Client: The target is a cell wall hydrolase from a Geminicoccaceae bacterium, with this sequence: MSWKVLAMAVTIGSSLIWTPADAQDVDAESRRMFALNLYHEARSEGREGMIAIGWVVLNRVADGKYPDSITGVITQKRGSRCEWGWWCDGKSDAPTEEGKWEEAQEIAGEMLGSQPPADPTGGALWFHETFRDRPGWMGSDVARTATLGRHHFYGRN

The starting minibinder is: MEEFYKSLSKEDQERVKEALKKGSYAFAILSPEAQKEIKYLTKGNIEAMLRFFRELNKYVKELE

This is the structural model for those sequences.
């Protein structure tokens, strides 16, 4: 059925625009873990930095060499070390900077909602602070894909 | 997954292959039609969309 046939009787600016209803949200535990990761890893970086680091998590979920869930990526270990230090540092994970925590939750909701912000990292899987040297394990098969705020981002070459 | 991949345009098939080379999430470079289909199949859940891409990447690698 064409909505344009009905529009013959309707003025310009119709409210009959169909949109997808009932986009299914990411579960609450995964949303909380994602927000905590933004808070602990990026709370000093502002919105763009949180979005960038959030996309590293999401790009890893899509990558065949990483766990296939948000929580899996964030809690991943390699040997005795966690990929994300705040998860294994033995300290309370509870946020103490209320404003930064609210910002992280808002951004997590946007990134995990129906209209995620675009990936500013170019598909990055890795990052480090700009004041550090490029890690030695990053050979010719790893390319810098962006520099955003105080972080360099890297993907496969 | 074969049926979905074959339903993509040749251009979108090449975009998927290019994204595989870089290990990146390629959703944004696909045509609007392909993006809409993936959102429909996954009910717009981004985690499910990422898993869908993970399976698509597996399928494409097996073709080679």
């Amino acid at each position: 059925m064409s909505w344009k046939v009905l529009a013959m009787a309707v003025t310009i600016g119709s409210s009959l625009i169909w949109t997808p209803a009932d986009a299914q949200d990411v579960d609450a535990e995964s949303r909380r873990m994602f927000a905590l990761n933004l808070y602990h890893e990026a709370r000093s970086e502002g919105r763009e930095g949180m979005i960038a680091i959030g996309w590293v998590v999401l790009n890893r979920v899509a990558d065949g060499k990483y766990p296939d869930s948000i929580t899996g990526v964030i809690t991943q270990k390699r040997g005795s070390r966690c990929e994300w230090g705040w998860w294994c540092d033995g300290k309370s994970d509870a946020p103490t900077e209320e404003g930064k925590w609210e910002e992280a939750q808002e951004i997590a909701g946007e990134m995990l909602g129906s209209q995620p912000p675009a990936d500013p990292t170019g598909g990055a899987l890795w990052f480090h602070e700009t004041f550090r040297d490029r890690p030695g394990w990053m050979g010719s098969d790893v390319a810098r894909t962006a520099t955003l705020g105080r972080h360099h981002f890297y993907g496969r070459n | 997954m074969e049926e979905f991949y074959k339903s993509l345009s040749k251009e979108d098939q090449e975009r998927v292959k290019e994204a595989l080379k870089k290990g990146s999430y390629a959703f944004a470079i696909l045509s609007p039609e392909a993006q809409k289909e993936i959102k429909y199949l996954t009910k717009g859940n981004i985690e499910a969309m990422l898993r869908f891409f993970r399976e698509l990447n597996k399928y494409v690698k097996e073709l080679e």

Consultant: Every structure and binding verdict here comes from computed predictions, not measurements.

Client: The first step is R54A, in the binder's fourth helix. Arg54 hydrogen-bonds to the backbone of target Val61, Asp63 and Tyr66, and rests against Ala62, Gly64 and Asp68. Tighter or looser binding after R54A?

Consultant: Much looser, by prediction, and the variant cannot be placed reliably on the target. Arginine's long, branched side chain can donate hydrogen bonds to several backbone carbonyls at once, so alanine probably removes an anchor. The starting design remains the baseline.

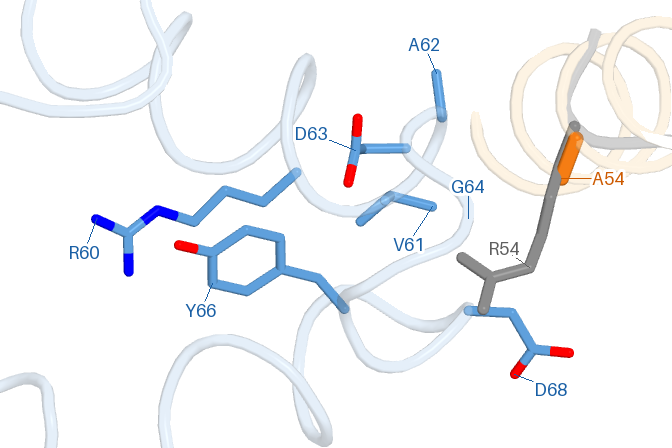
R54A is laid onto the earlier pose near target Val61, Asp63 and Tyr66, with the old side chain gray, the new one orange and target residues blue. These views use one predicted model apiece and draw its polar contacts as dashes; the text counts only contacts that most of the models share.

Client: In the same helix, Glu47 touches target Ser69 and Ile70 and hydrogen-bonds to the Ile70 backbone, with the like-charged Asp27 nearby. How would E47L change the interaction with the target?

Consultant: It would be expected to weaken it, and no dependable pose emerges. Leucine removes the charge repulsion, but its side chain cannot hydrogen-bond, and that loss seems to matter more. Glu47 stays.

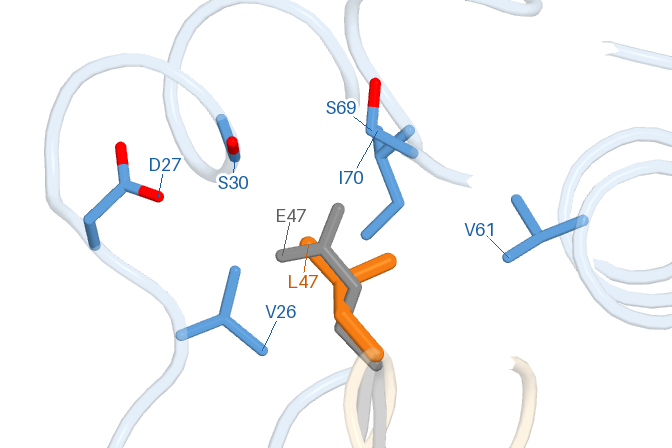
E47L is laid onto the earlier pose beside target Asp27, Ser69 and Ile70.

Client: The next step pairs L20A in the binder's second helix with E37R in its third. Neither original residue keeps any regular contact with the target. Gain, loss or no change from the pair?

Consultant: A large predicted gain, and both mutations enter the baseline. Neither new residue settles against the target, while binder Ser24 loses its contact with target Gly123, and binder Ile46 with target Pro116. The contacts don't explain the improvement, and neither mutation can be credited alone.

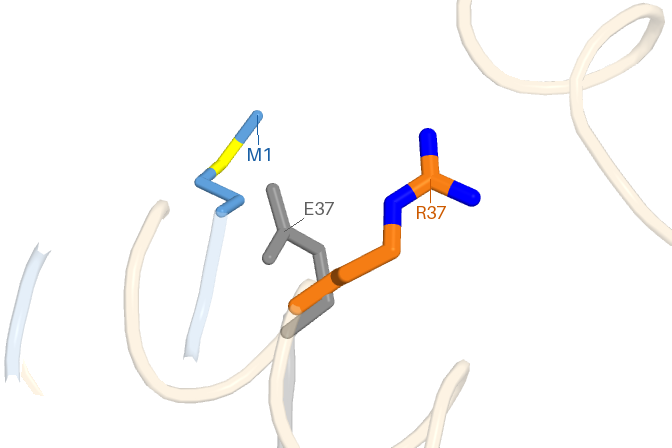
E37R is shown with target Met1.

Client: Binder Gly23, in a loop, only grazes target Ala62 and Asp63, while Arg54 holds the backbone of target Val61, Asp63 and Tyr66. Is G23Q with R54H an upgrade?

Consultant: No, a steep predicted downgrade, with no trustworthy pose, so neither is kept. Histidine is probably too short to reproduce arginine's hydrogen bonds. That would agree with R54A, although Gln23 may share the blame.

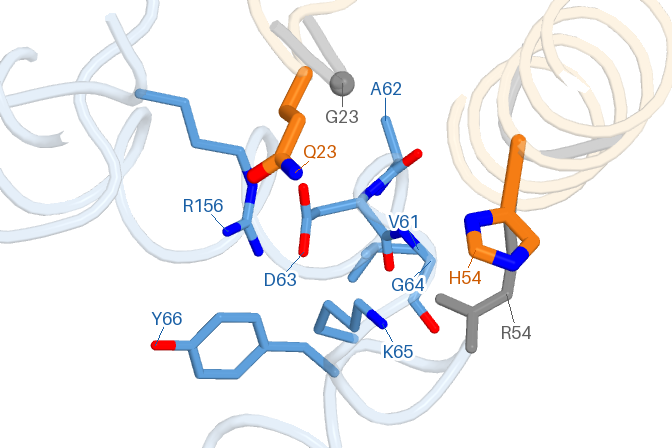
G23Q and R54H are laid onto the earlier pose near target Val61, Ala62, Asp63 and Tyr66.

Client: Leu50, in the binder's fourth helix, nestles against target Leu58, Val61 and Ala62. Is the L50S variant a gain or a loss for binding, in your view?

Consultant: Seemingly a loss, and a large one as modelled. Ser50 still touches Val61 and hydrogen-bonds to the Leu58 backbone, but the binder shifts: its Ile46 picks up target Leu58 and Pro116, and its Tyr25 leaves Ala62. A small polar group is apparently a poor substitute for covering this hydrophobic patch. Leu50 stays.

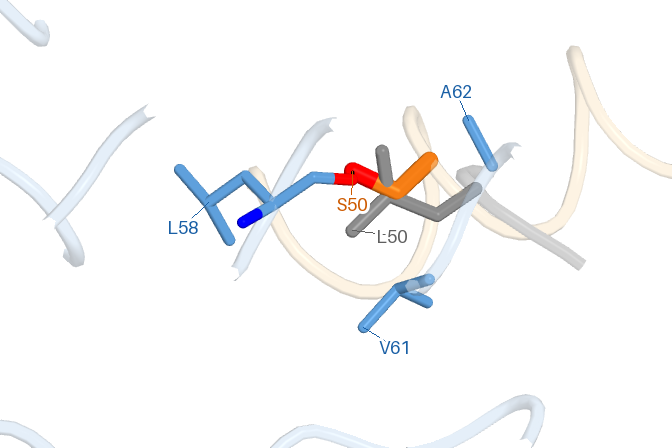
L50S is shown with target Leu58, Val61 and Ala62.

Client: Gly44, in the loop before the binder's fourth helix, just brushes target Gln24. What does G44I do to binding?

Consultant: It strengthens predicted binding. Ile44 lies against target Ser114, so the benefit may come from a side chain that fits a space glycine leaves empty. G44I joins the baseline.

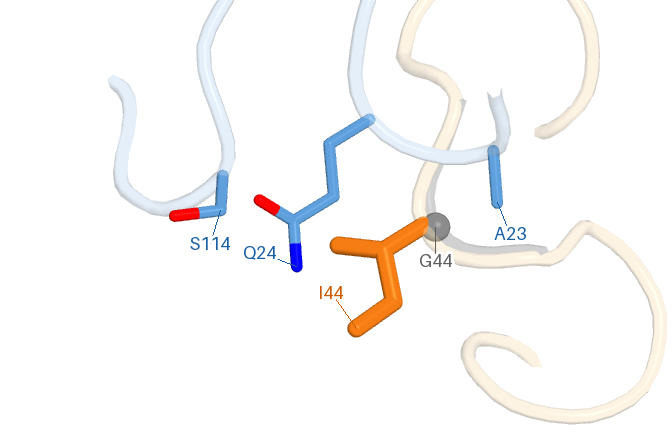
G44I is shown with target Ala23, Gln24 and Ser114.

Client: Binder Ala28 sits in a loop with no lasting target contact. Tighter or looser binding after A28D?

Consultant: Neither, really, in the prediction. Asp28 also stays clear of the target, which may be why the added charge matters little. Elsewhere, binder Ile44 gains a contact with target Ala23, and binder Tyr25 loses one with target Ala62. The baseline keeps Ala28.

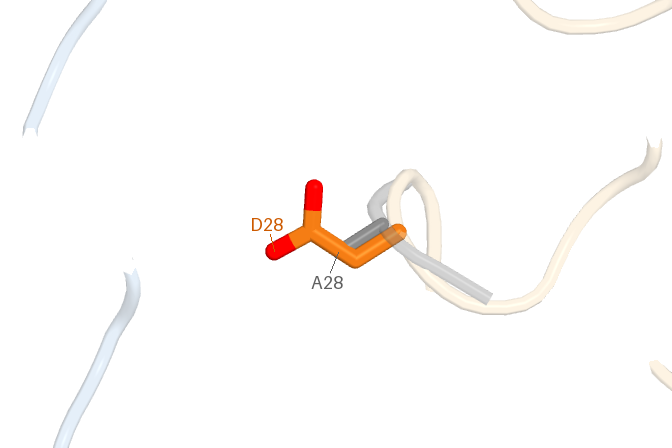
A28D is shown with no target residue close enough to draw.

Client: Back to binder Glu47, which bonds to the backbone of target Ile70 and touches Ser69, close to Asp27. How would E47D change the interaction?

Consultant: It would weaken it, the prediction says. Asp47 hydrogen-bonds to target Ser30 instead, giving up Ser69 and Ile70 while remaining near Asp27. The binder moves, so that its Ser24 and Tyr25 meet target Asn59, and Tyr25 trades target Ala62 for Leu58. Binder Lys22 and Asn45 lose their links to target Arg156 and Asp25, respectively. Taken with E47L, this suggests that holding Ile70 takes both glutamate's length and its polar tip. Glu47 stays.

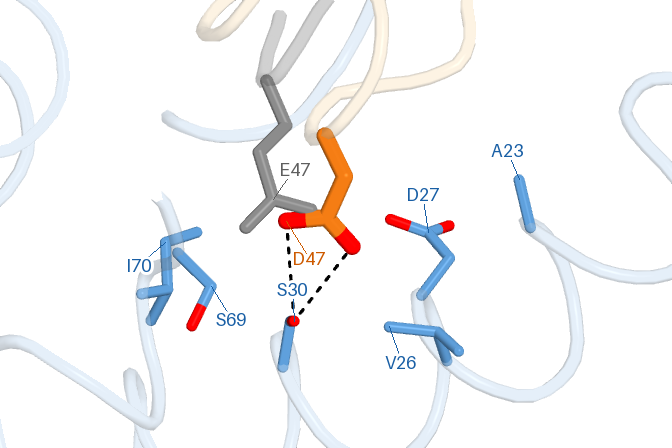
E47D is shown with target Asp27, Ser30, Ser69 and Ile70.

Client: The baseline's loop residue Ile44 leans on target Ser114. Gain, loss or no change from I44N?

Consultant: A computed gain. Asn44 sits against target Ala23 and hydrogen-bonds to the Ser114 backbone. Its amide probably suits this spot because it can pair with a polar backbone group, which a hydrocarbon can only touch. I44N is carried forward.

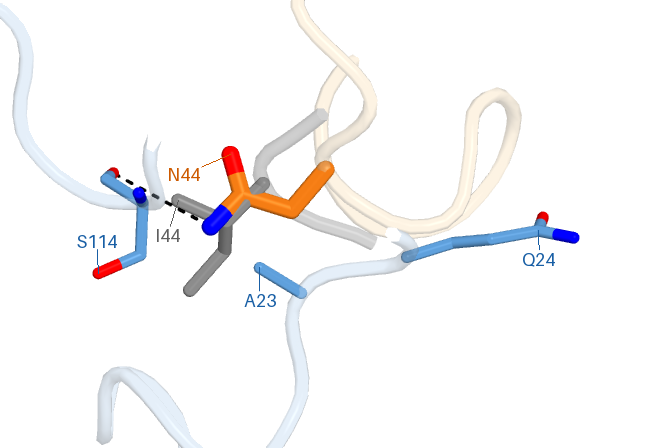
I44N is shown with target Ala23, Gln24 and Ser114.

Client: Tyr25, in a binder loop, lies against target Trp55 and Ala62. Is Y25W an upgrade?

Consultant: No, a major downgrade in predicted binding. Trp25 keeps both contacts and even adds a hydrogen bond to target Asn59. However, binder Lys22 loses target Arg156, and binder Asn44 loses its bond to target Ser114. The larger ring may fit locally at the expense of the rest of the interface. Tyr25 stays.

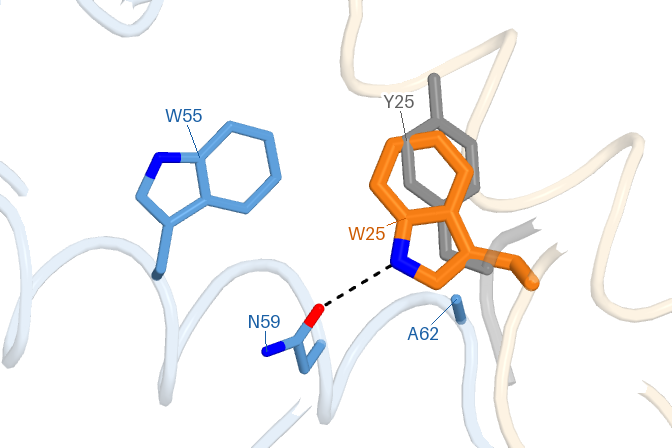
Y25W is shown with target Trp55, Asn59 and Ala62.

Client: Lys22, in the binder's second helix, rests against target Arg156. Would you call the K22G variant a gain or a loss for binding?

Consultant: Seemingly a loss, going by the prediction. Gly22 makes only glancing contact with target Asp63 and Arg156. Glycine has no side chain to pack with and tends to loosen helices, and either effect could contribute. The baseline is unchanged.

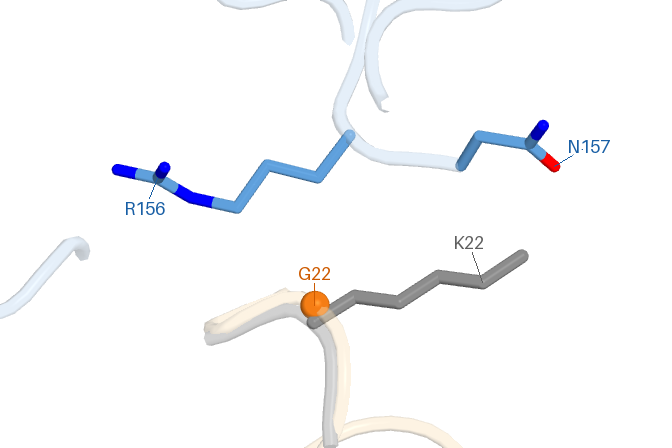
K22G is shown with target Arg156 and Asn157.

Client: This step combines K22R and Y25A, where binder Lys22 meets target Arg156 and binder Tyr25 meets target Trp55 and Ala62. What does the pair do to binding?

Consultant: It sharply weakens modelled binding. Arg22 hardly reaches Arg156, and Ala25 keeps Ala62 but loses Trp55. Lost aromatic packing is a plausible cause, though the two mutations aren't tried separately. Neither is kept.

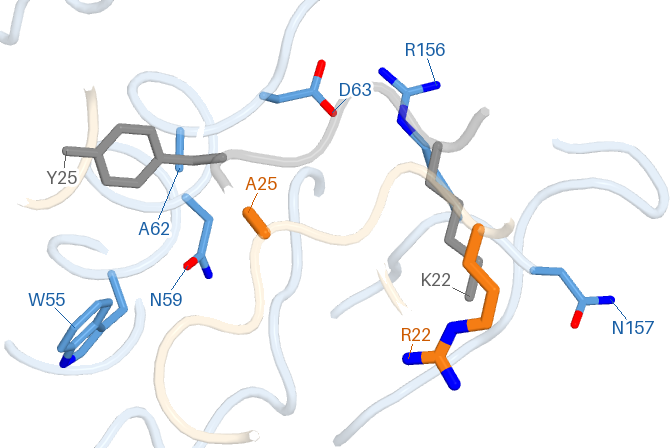
K22R and Y25A are shown with target Trp55, Ala62 and Arg156.

Client: The binder's loop residue Asn44 touches target Ala23 and bonds to the Ser114 backbone. Tighter or looser binding after N44L?

Consultant: Far looser, as computed. Leu44 touches Ser114, but the hydrogen bond and the Ala23 contact are gone. The binder also repositions, and its Lys22 parts from target Arg156. Both leucine and isoleucine fall short of asparagine, which suggests that the amide offers more here than bulk does. Asn44 stays.

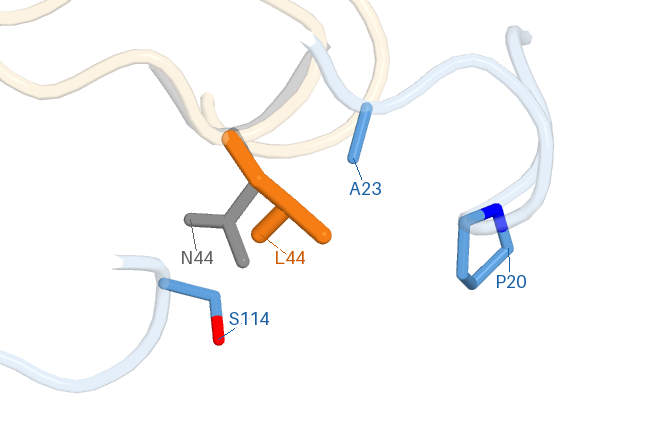
N44L is shown near target Pro20, Ala23 and Ser114, with the old binder laid onto the new pose.

Client: Ile46, early in the binder's fourth helix, sits against target Leu112. Gain, loss or no change from I46L?

Consultant: A heavy predicted loss, with a pose too uncertain to read contacts from. The two residues are equal in size and both hydrophobic, but isoleucine branches nearer the backbone, so shape may be what counts here. Ile46 stays.

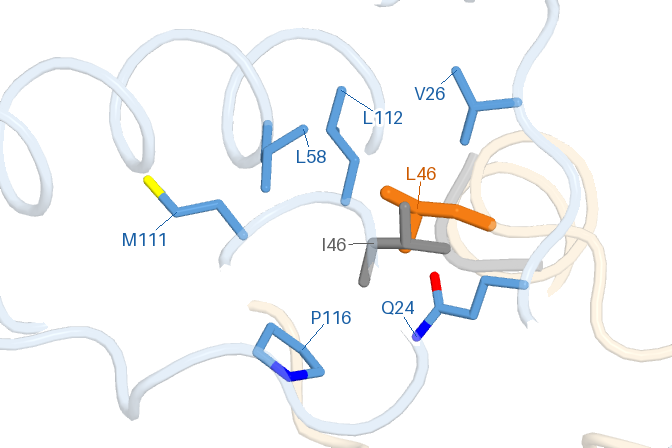
I46L is shown with target Leu58, Met111, Leu112 and Pro116.

Client: Lys39, in the binder's third helix, lies against target Trp18. Is K39Q an upgrade?

Consultant: No, it is predicted to be a large downgrade. Gln39 has no consistent contact with the target. Lysine can lay its long chain and positive charge against an aromatic ring, and the shorter, neutral glutamine presumably cannot match that. Lys39 stays.

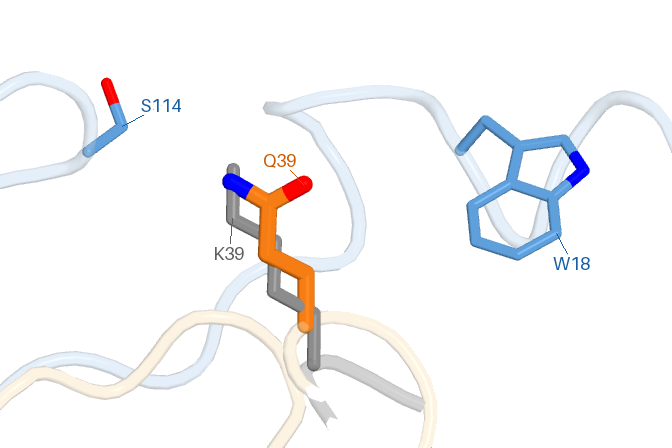
K39Q is shown with target Trp18 and Ser114.

Client: In the binder's fourth helix, Ile46 touches target Leu112, and Arg51 hydrogen-bonds to the backbone of target Asp68. Is I46L with R51Y a gain or a loss, in your view?

Consultant: Seemingly a loss, and a severe one by prediction, with no reliable placement on the target. Tyrosine may forfeit the Asp68 bond, but I46L alone already fares very poorly, so this step says little about R51Y. Neither mutation is kept.

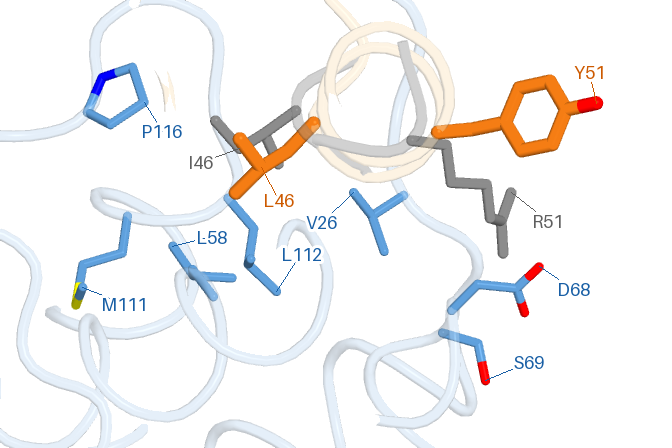
I46L and R51Y are laid onto the earlier pose near target Asp68, Ser69 and Leu112.

Client: Which design comes out best overall?

Consultant: The one carrying L20A, E37R and G44N, the last reached by way of isoleucine. It is predicted to bind far better than the start, with a confidently modelled interface. Its sequence is: MEEFYKSLSKEDQERVKEAAKKGSYAFAILSPEAQKRIKYLTKNNIEAMLRFFRELNKYVKELE

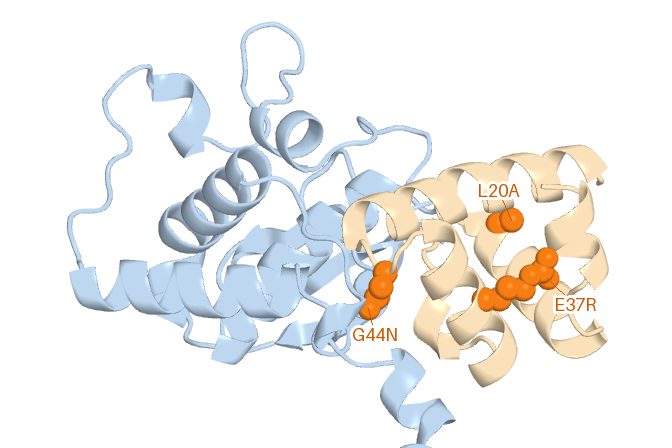
The whole final complex is shown with the target pale blue, the binder pale orange and the side chains that differ from the start as orange spheres.

Client: So what does this target want from a binder?

Consultant: The predictions favor hydrogen bonds to the target's backbone, arranged around closely fitted hydrophobic contacts. On the binder's fourth helix, that means arginine at 54 for the target stretch from Val61 to Tyr66, and glutamate at 47 for target Ile70, despite the nearby Asp27. Leucine at 50 covers target Leu58, Val61 and Ala62, and isoleucine at 46 meets Leu112.

Beyond that helix, they favor asparagine at 44 for target Ser114, lysine at 39 for Trp18, tyrosine at 25 for Trp55 and Ala62, and lysine at 22 for Arg156. Binder Lys43 and Asn45 bond to the target backbone around Gln24 and Asp25, and binder Arg51 to that of Asp68, though their separate worth is untested. Binder Ala20 and Arg37 are favored as a pair, for reasons the contacts don't reveal.

The changes to avoid are shortening the contacting side chains, replacing the polar groups at 44 and 47 with hydrocarbons, and enlarging the ring at 25. Even conservative swaps such as I46L and E47D are predicted to cost binding.